Client: The target is ThiS, a sulfur carrier protein from Fusobacterium. The site covers its C-terminal strand and tail, plus nearby strands, loops and helices.

Target sequence: MKIILNGVEEEIEKEIILKEFIEKTSIEKNITLSGAVVLINDNLIKKDNWQDVTIKENDVVEVLVFVSGG

Starting antibody Fv: VH: QVQLVQSGAEVKKPGSSVKVSCKASGGTSRFATYSWVRQAPGQGLEYLGEVPTFDGETNYNKKFKGRVTITADKSTSTAYMELSSLRSEDTAVYYCAREPFVSIFAETGEQYWGQGTMVTVSS VL: DVVMTQSPLSLPVTLGQPASISCRSSQSLVDDDGDTFLNWFQQRPGQSPRRLIYKVSNRASGVPDRFSGSGSGTDFTLKISRVEAEDVGVYYCMQGSHGPPTFGQGTKLEIK

Folding the sequences together gives this model.
Amino acid sequence: MKIILNGVEEEIEKEIILKEFIEKTSIEKNITLSGAVVLINDNLIKKDNWQDVTIKENDVVEVLVFVSGG
Amino acid sequence: QVQLVQSGAEVKKPGSSVKVSCKASGGTSRFATYSWVRQAPGQGLEYLGEVPTFDGETNYNKKFKGRVTITADKSTSTAYMELSSLRSEDTAVYYCAREPFVSIFAETGEQYWGQGTMVTVSS
Amino acid sequence: DVVMTQSPLSLPVTLGQPASISCRSSQSLVDDDGDTFLNWFQQRPGQSPRRLIYKVSNRASGVPDRFSGSGSGTDFTLKISRVEAEDVGVYYCMQGSHGPPTFGQGTKLEIK
């Protein structure tokens, strides 16, 4: 299934919990995501709620970071 | 380019309050954090606190426990810092800084600083 | 709070020569996610601070490549490969890994 991640099409195998997606993205892209802020379809999802949200087909996902600190 | 313009210098008496503004202009990003840093004459830099624009949830240096209030107004692209119960040791230049949240794929390290606001606390 | 200790506090340098500034933290700056938020700032006389380096070794946009950062854990270094007259000022390290962010006491770079 397809999603948009930071403006780029990505393929995922199935619907995935946002927290799991962020952890996988960190590993795959070899980046750390301290202090990341996530939007799904323009809705801000705070870190405490990442385990409560599922990424679905055609979701628009934006992952943003604050480079001064986490 | 983003520019930050702060309100003018202030002379205050001990026990009073000061409120400094910081207006951003020039194509500001949707999500950013405003931070406030001060510098006493001849001294180093000291962090006061910060406020992200997306939720307004402040984070303060506990050293200023209950004396500092930081806010941001998205509609005017302006941040504010208010320091109450002023003491002579609060005499300093107060800086605002604005740092955007950036894509994990395009980190630029950009950060913008205001010109500073001198606050003098004198009896 | 994390204490950031810079050395030297005063650094006279001959034009065209390298300069090196050390910064040590009282605890590891590697956070729970494995990030290290060590920043370097320059403050020229009469000016606001300017970020040079973020996340230990990344140059901020518009910063000349003669500036470089390195280090890990508790020990960090800012290097200027060839000092120019415009590099006069005070340099601060700052950690953003642990709340609140804290600065080193500053290193004053002067041309001798």
């Amino acid at each position: 299934m397809k999603i948009i991640l930071n403006g780029v099409e990505e393929e995922i195998e199935k619907e995935i919990i946002l927290k799991e997606f962020i952890e996988k993205t960190s590993i795959e892209k070899n980046i750390t995501l301290s202090g990341a802020v996530v939007l799904i379809n323009d809705n801000l999802i705070k870190k405490d709620n990442w385990q409560d949200v599922t990424i679905k087909e055609n979701d628009v996902v934006e992952v943003l970071v604050f480079v001064s600190g986490g | 380019q983003v520019q930050l313009v702060q309100s003018g210098a202030e002379v205050k008496k001990p026990g009073s309050s000061v409120k400094v503004s910081c207006k951003a202009s020039g194509g500001t990003s949707r999500f950013a954090t405003y931070s406030w840093v001060r510098q006493a004459p001849g001294q180093g830099l000291e962090y006061l606190g910060e406020v992200p624009t997306f939720d307004g949830e402040t984070n303060y240096n506990k050293k200023f426990k209950g004396r500092v209030t930081i806010t941001a107004d998205k509609s005017t692209s302006t941040a504010y810092m208010e320091l109450s119960s002023l003491r002579s040791e609060d005499t300093a230049v107060y800086y605002c800084a604005r740092e955007p949240f950036v894509s994990i794929f395009a980190e630029t390290g950009e950060q913008y600083w205001g010109q500073g606001t001198m606050v003098t606390v004198s009896s | 709070d994390v204490v950031m200790t810079q050395s030297p506090l005063s650094l006279p340098v001959t034009l065209g020569q390298p300069a090196s500034i050390s910064c040590r933290s009282s605890q590891s700056l590697v956070d729970d996610d494995g990030d290290t938020f060590l920043n370097w700032f320059q403050q020229r006389p009469g000016q606001s601070p300017r970020r040079l380096i973020y996340k230990v070794s990344n140059r901020a946009s518009g910063v000349p490549d003669r500036f470089s950062g390195s280090g890990s854990g508790t020990d960090f270094t800012l290097k200027i490969s060839r000092v120019e007259a415009e590099d006069v000022g005070v340099y601060y390290c700052m950690q953003g890994s642990h709340g609140p962010p804290t600065f080193g006491q500053g290193t004053k770079l002067e041309i001798k």

Consultant: The structures here are computed, so every effect on binding is a prediction rather than a measurement. Numbering runs sequentially along each chain. Binder residues carry VH or VL, and unlabelled residues are the target's.

Client: Is VH F101->I/VH F105->Y likely to strengthen binding?

Consultant: No, it is predicted to weaken it, so the starting design remains the current lead. In CDR-H3, VH F101 lies against V37, L64, V65 and F66, while isoleucine reaches only L64 and F66. Tyrosine at VH 105 gains a hydrogen bond to E10 but leaves L5 and N6. Lost packing may outweigh that bond.

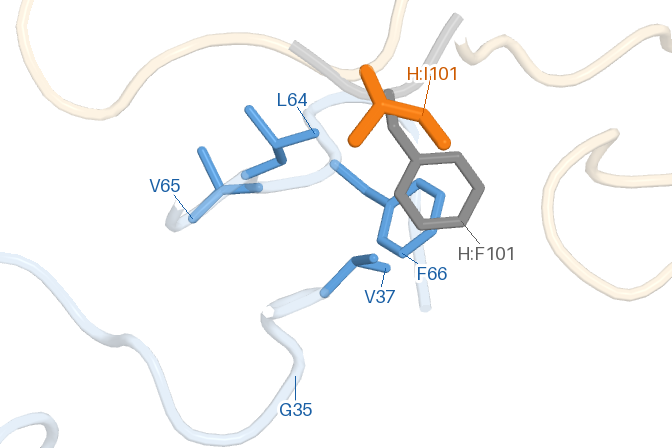
VH F101->I, with the old side chain gray, the new one orange, and target residues including V37, L64 and F66 blue. Only one of the repeated predictions is pictured each time, with dashes for its possible hydrogen bonds; some don't hold up in repeat predictions, and the text doesn't count them.

Client: What verdict would you give VH T33->V/VL D33->E?

Consultant: Favourable; predicted binding goes up, and this design becomes the current lead. Valine in CDR-H1 keeps threonine's contact with F66, replacing a hydroxyl with a methyl that suits the nonpolar ring. The longer glutamate in CDR-L1 retains the K47 salt bridge and now hydrogen-bonds to the S34 backbone. Either substitution could be responsible.

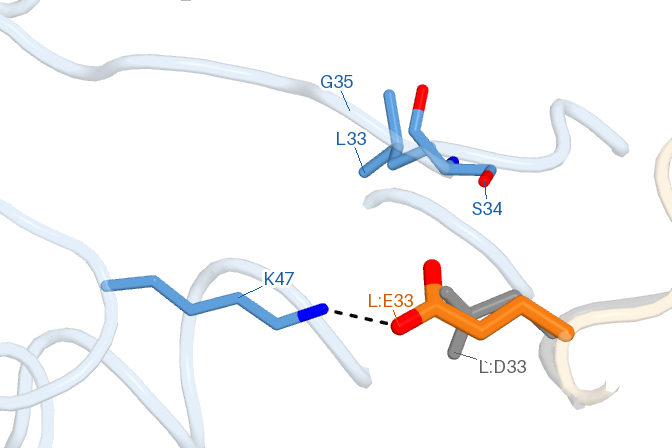
VL D33->E beside target S34 and K47.

Client: Does VH E99->N/VL K55->M make the binder stickier?

Consultant: No, far less sticky in the predictions, so both are dropped. VH E99 in CDR-H3 hydrogen-bonds to the S68 side chain and the backbone of V67 and S68. The shorter, neutral asparagine keeps only the side-chain bond, which may loosen the tail. The CDR-L2 methionine picks up contact with T32.

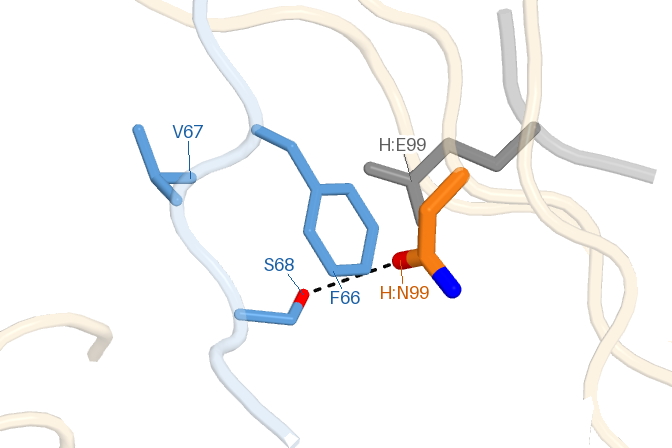
VH E99->N beside target F66, V67 and S68.

Client: What's the effect of VH I104->F/VH G109->Y?

Consultant: Negative, by a large predicted margin. Phenylalanine at VH 104 reaches L5, T25 and K29, but the backbone hydrogen bond to V63 disappears, and VH F105 loses L5 and K29. That suggests crowding between neighbouring rings, although the tyrosine, which meets V67 and bonds to S68, could also distort CDR-H3. The current lead stands.

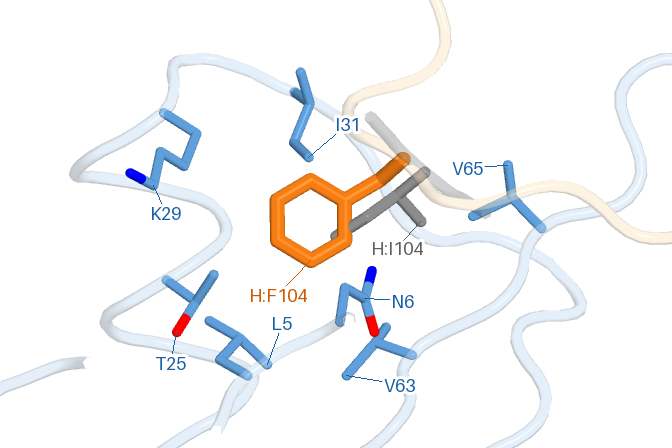
VH I104->F among target L5, T25, K29 and V63.

Client: Good or bad for binding: VL G96->A/VL P101->N?

Consultant: Neither good nor bad, as modelled, and neither is kept. In CDR-L3, glycine only grazes the tail in the current lead, whereas alanine rests on G69 and makes a backbone hydrogen bond with G70, to no evident benefit. VL 101 has no lasting target contact either way.

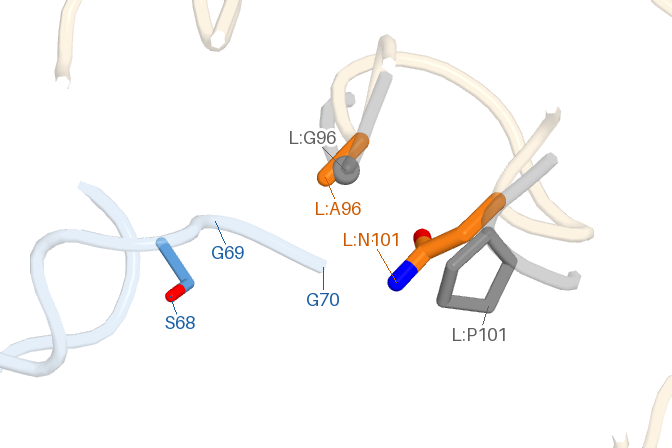
VL G96->A/VL P101->N with target S68, G69 and G70.

Client: Is VH V33->I/VL Y54->V likely to strengthen binding?

Consultant: No, weaker binding is expected, so the current lead stays. VH 33 still touches F66, and framework position VL 54 still touches V67, but VH E107 loses V65 and V67. Replacing a broad ring with valine may leave the tail less supported, or isoleucine may fit less well.

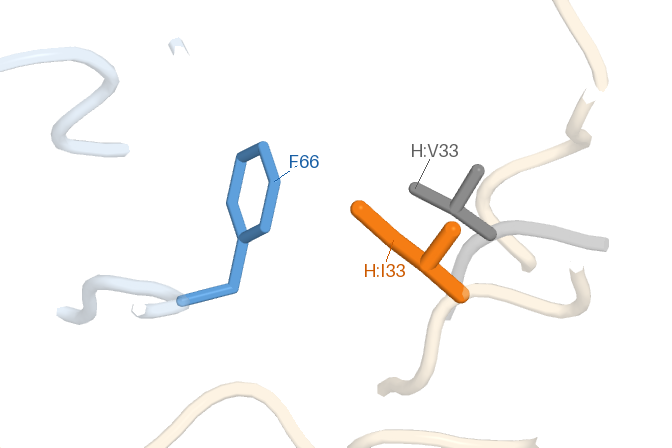
VH V33->I beside target F66.

Client: What's your verdict on VH F105->D/VH E107->D?

Consultant: Unfavourable; predicted binding goes down, and the design is set aside. Aspartate at VH 105 forms a salt bridge with K29 but gives up the ring's packing against L5, N6, K29 and I31. The shortened VH 107 loses V65 and only brushes V67. A charge pair seems a poor exchange for that packing.

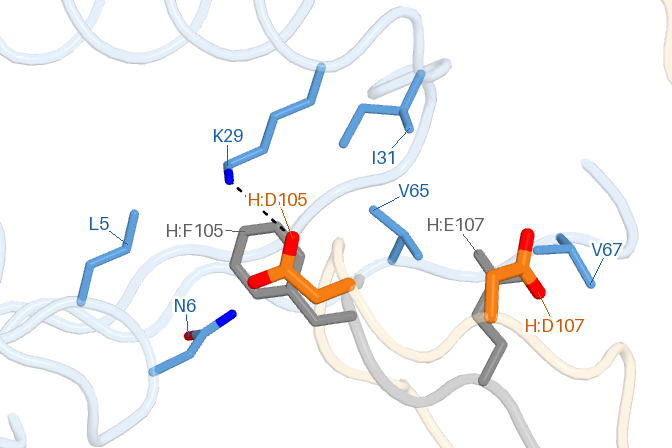
VH F105->D/VH E107->D with target L5, K29, I31, V65 and V67.

Client: Does VH I104->A make it stickier?

Consultant: Yes, it is predicted to be stickier, and this design is now the current lead. Alanine gives up I31 and L33 but keeps V63, V65 and the backbone hydrogen bond to V63. Next door, VH F105 now reaches V63 too. This single substitution suggests that a small side chain lets the neighbouring ring settle while the backbone holds on.

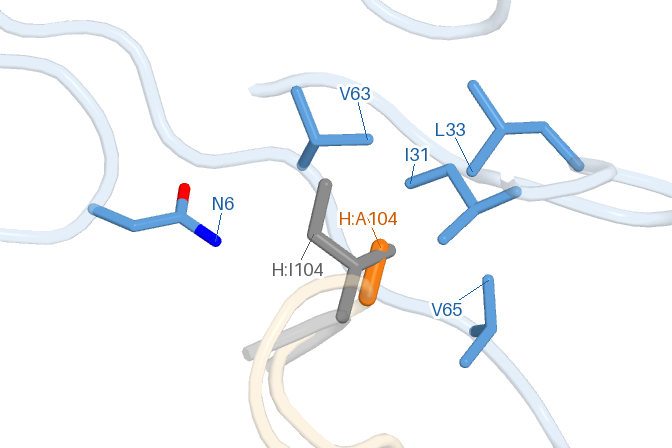
VH I104->A among target I31, L33, V63 and V65.

Client: What does VH E57->Y/VH E99->M do for binding?

Consultant: Negative, strongly so in the predictions, and neither is retained. Tyrosine in CDR-H2 forfeits a salt bridge with K46 and finds no stable replacement. Methionine still lies against F66 but loses glutamate's hydrogen bonds to S68. Two polar anchors go together, so their costs can't be separated.

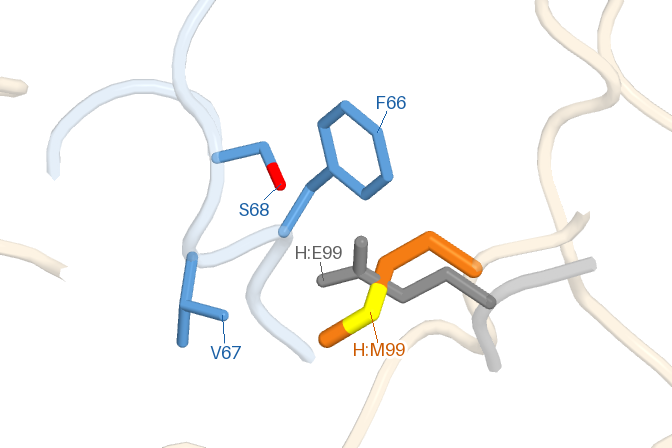
VH E99->M beside target F66, V67 and S68.

Client: Is VH Q111->M good or bad for binding?

Consultant: Neither, by prediction, so the current lead is unchanged. This CDR-H3 position only skims S68 with either side chain, which may be why exchanging an amide for a nonpolar group matters little.

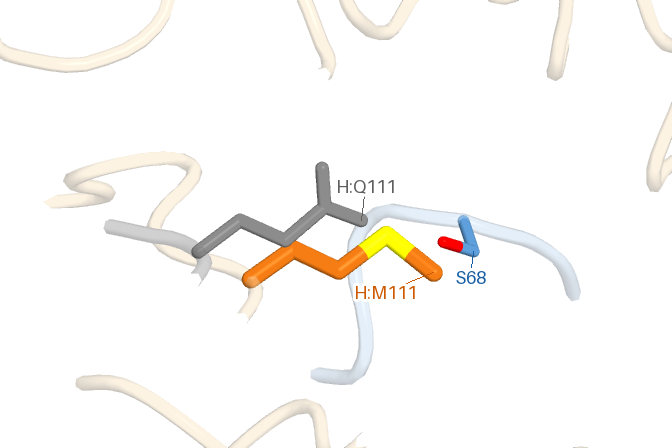
VH Q111->M near target S68.

Client: Is VH F31->I/VH V102->G likely to strengthen binding?

Consultant: No, the expected effect is neutral, and the pair isn't carried forward. In CDR-H1, isoleucine trades L39 for L64, one hydrophobic contact for another. VH 102 bonds to V65 backbone to backbone, which glycine manages without a side chain.

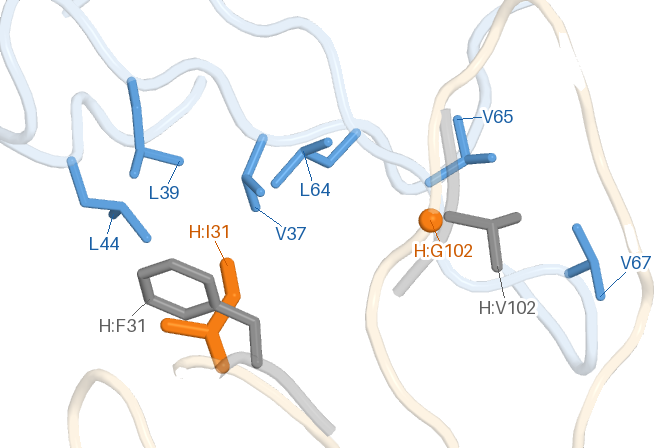
VH F31->I/VH V102->G with target L39, L64 and V65.

Client: What verdict would you give VH F101->Y/VL N39->F?

Consultant: Unfavourable; computed binding falls sharply, and the current lead holds. Tyrosine keeps the same packing partners at VH 101. In CDR-L1, phenylalanine presses against V67 and S68 but loses asparagine's hydrogen bond to the S68 backbone, and VL G96 loses its bond to G70. Bulk beside the tail is a plausible cause, though the added hydroxyl may also be unwelcome in its hydrophobic surroundings.

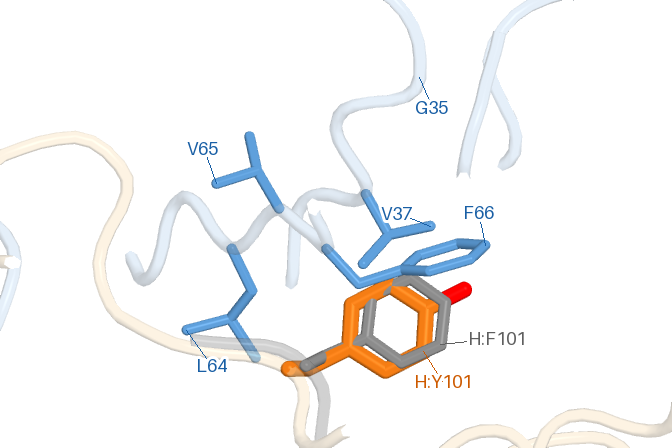
VH F101->Y among target V37, L64, V65 and F66.

Client: Does VH E99->D/VL Y54->R make the binder stickier?

Consultant: No, much less sticky as modelled, so both are discarded. Aspartate keeps the charge and the bond to the S68 side chain but misses its backbone, suggesting that reach matters. Arginine still touches V67, yet puts a charge beside that nonpolar residue and may share the blame.

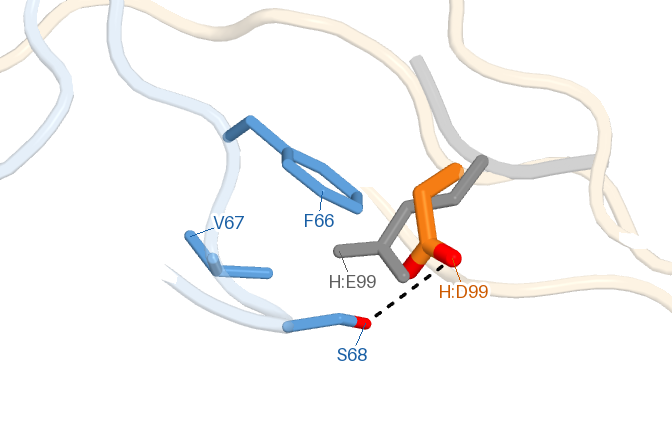
VH E99->D beside target F66, V67 and S68.

Client: What's the effect of VH F105->Y/VL D31->T?

Consultant: Negative, according to the predictions, so the current lead stays. Tyrosine keeps all of phenylalanine's partners here, and threonine in CDR-L1 still hydrogen-bonds to S34. The contacts don't explain the decline.

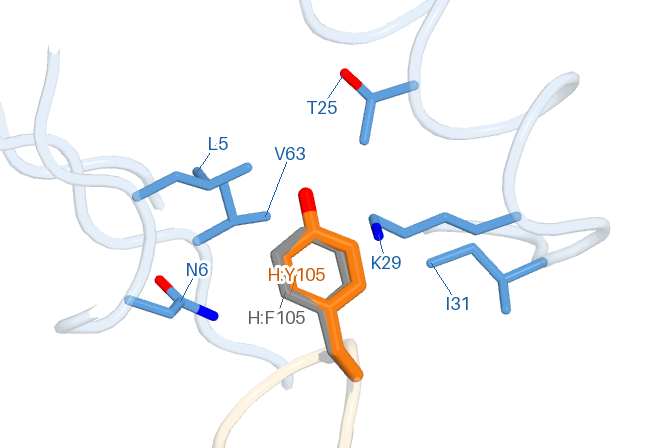
VH F105->Y among target L5, T25, K29, I31 and V63.

Client: Good or bad for binding: VH S103->D/VL E33->Y?

Consultant: Neither; predicted binding is about level, and the design isn't adopted. Aspartate preserves serine's hydrogen bond to N6 and adds packing there. Tyrosine stays against S34 but loses the K47 salt bridge. Either that bridge is dispensable or the two substitutions offset each other.

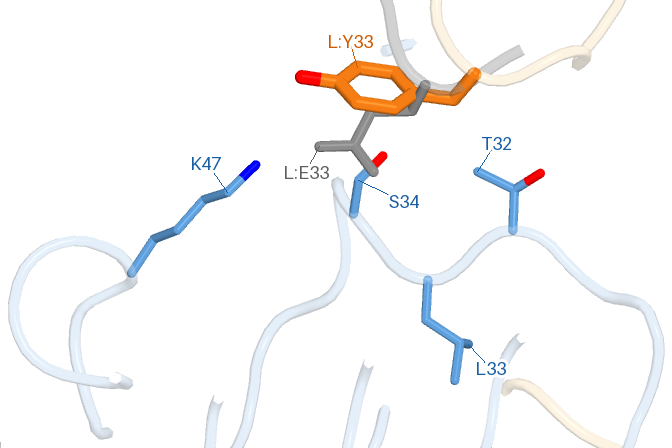
VL E33->Y beside target S34 and K47.

Client: Is VL D31->Q/VL F37->I likely to strengthen binding?

Consultant: No, it is expected to weaken it, so neither is kept. Glutamine loses the hydrogen bond to S34, and VL D35 loses its bonds there too. The VL F37 ring spans S34 and the tail from V67 to G70, while isoleucine covers only S68 and G69. CDR-L1 appears to lose its hold on both regions.

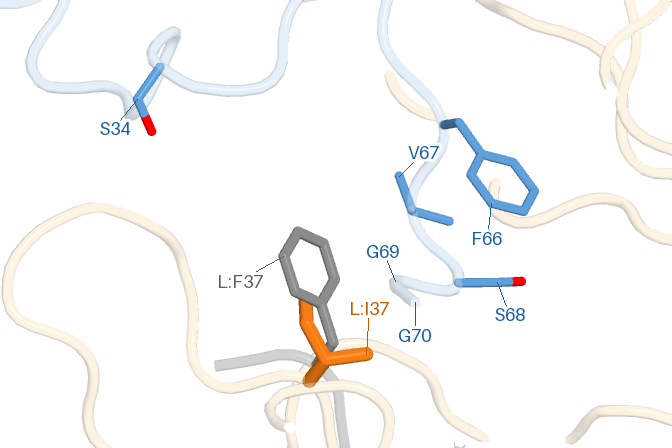
VL F37->I with target S34 and F66 through G70.

Client: What's your verdict on VH F31->V/VH E107->Q?

Consultant: Favourable; predicted binding rises, making this design the current lead. Valine touches both L39 and L64, where phenylalanine touches only L39. Glutamine keeps glutamate's length and its contacts with V65 and V67, without a charge beside those nonpolar side chains. Both could help, but neither is tested alone.

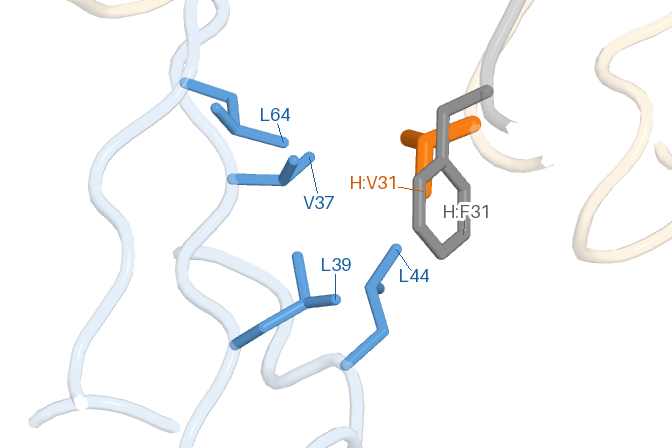
VH F31->V with target V37, L39, L44 and L64.

Client: Which design is best overall?

Consultant: That one, which carries VH F31->V/VH T33->V/VH I104->A/VH E107->Q/VL D33->E. It is predicted to bind far better than the start, and its interface is modelled with confidence.

Final sequence: VH: QVQLVQSGAEVKKPGSSVKVSCKASGGTSRVAVYSWVRQAPGQGLEYLGEVPTFDGETNYNKKFKGRVTITADKSTSTAYMELSSLRSEDTAVYYCAREPFVSAFAQTGEQYWGQGTMVTVSS VL: DVVMTQSPLSLPVTLGQPASISCRSSQSLVDDEGDTFLNWFQQRPGQSPRRLIYKVSNRASGVPDRFSGSGSGTDFTLKISRVEAEDVGVYYCMQGSHGPPTFGQGTKLEIK

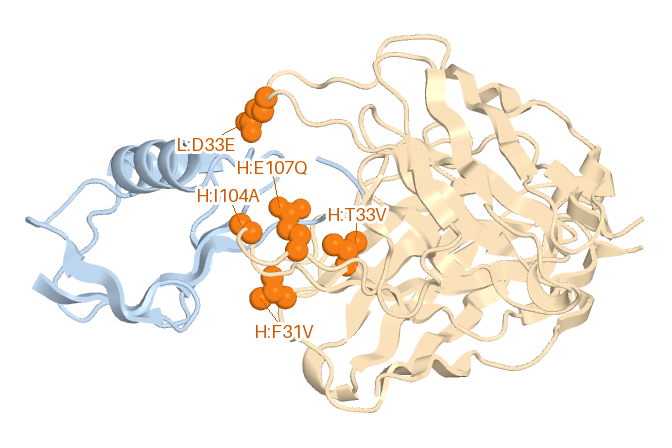
The whole final complex, with the target pale blue, the binder pale orange, and side chains that differ from the start as orange spheres.

Client: So what does this target want from a binder?

Consultant: The predictions favour a CDR-H3 that pairs its backbone with V63 and V65, through VH 104 and VH 102. Phenylalanines at VH 101 and VH 105 cover the hydrophobic patches on either side, and a small alanine at VH 104 is the only gain traced to a single substitution. Valines at VH 31 and VH 33, glutamine at VH 107 and glutamate at VL 33 are favoured as members of pairs.

Around the tail, they favour glutamate at VH 99 and asparagine at VL 39 bonding to the S68 backbone, with aromatic rings at VL 37 and VL 54. Aspartates at VL 31 and VL 35 hold S34, while acidic VH 55 and VH 57 meet K46.

They argue against shortening or neutralising VH E99, adding bulk at VH 104 or VL 39, and replacing the rings at VH 101, VH 105, VL 37 or VL 54, even with tyrosine at the two VH positions. Those cautions all come from paired substitutions, so each position's share remains an inference.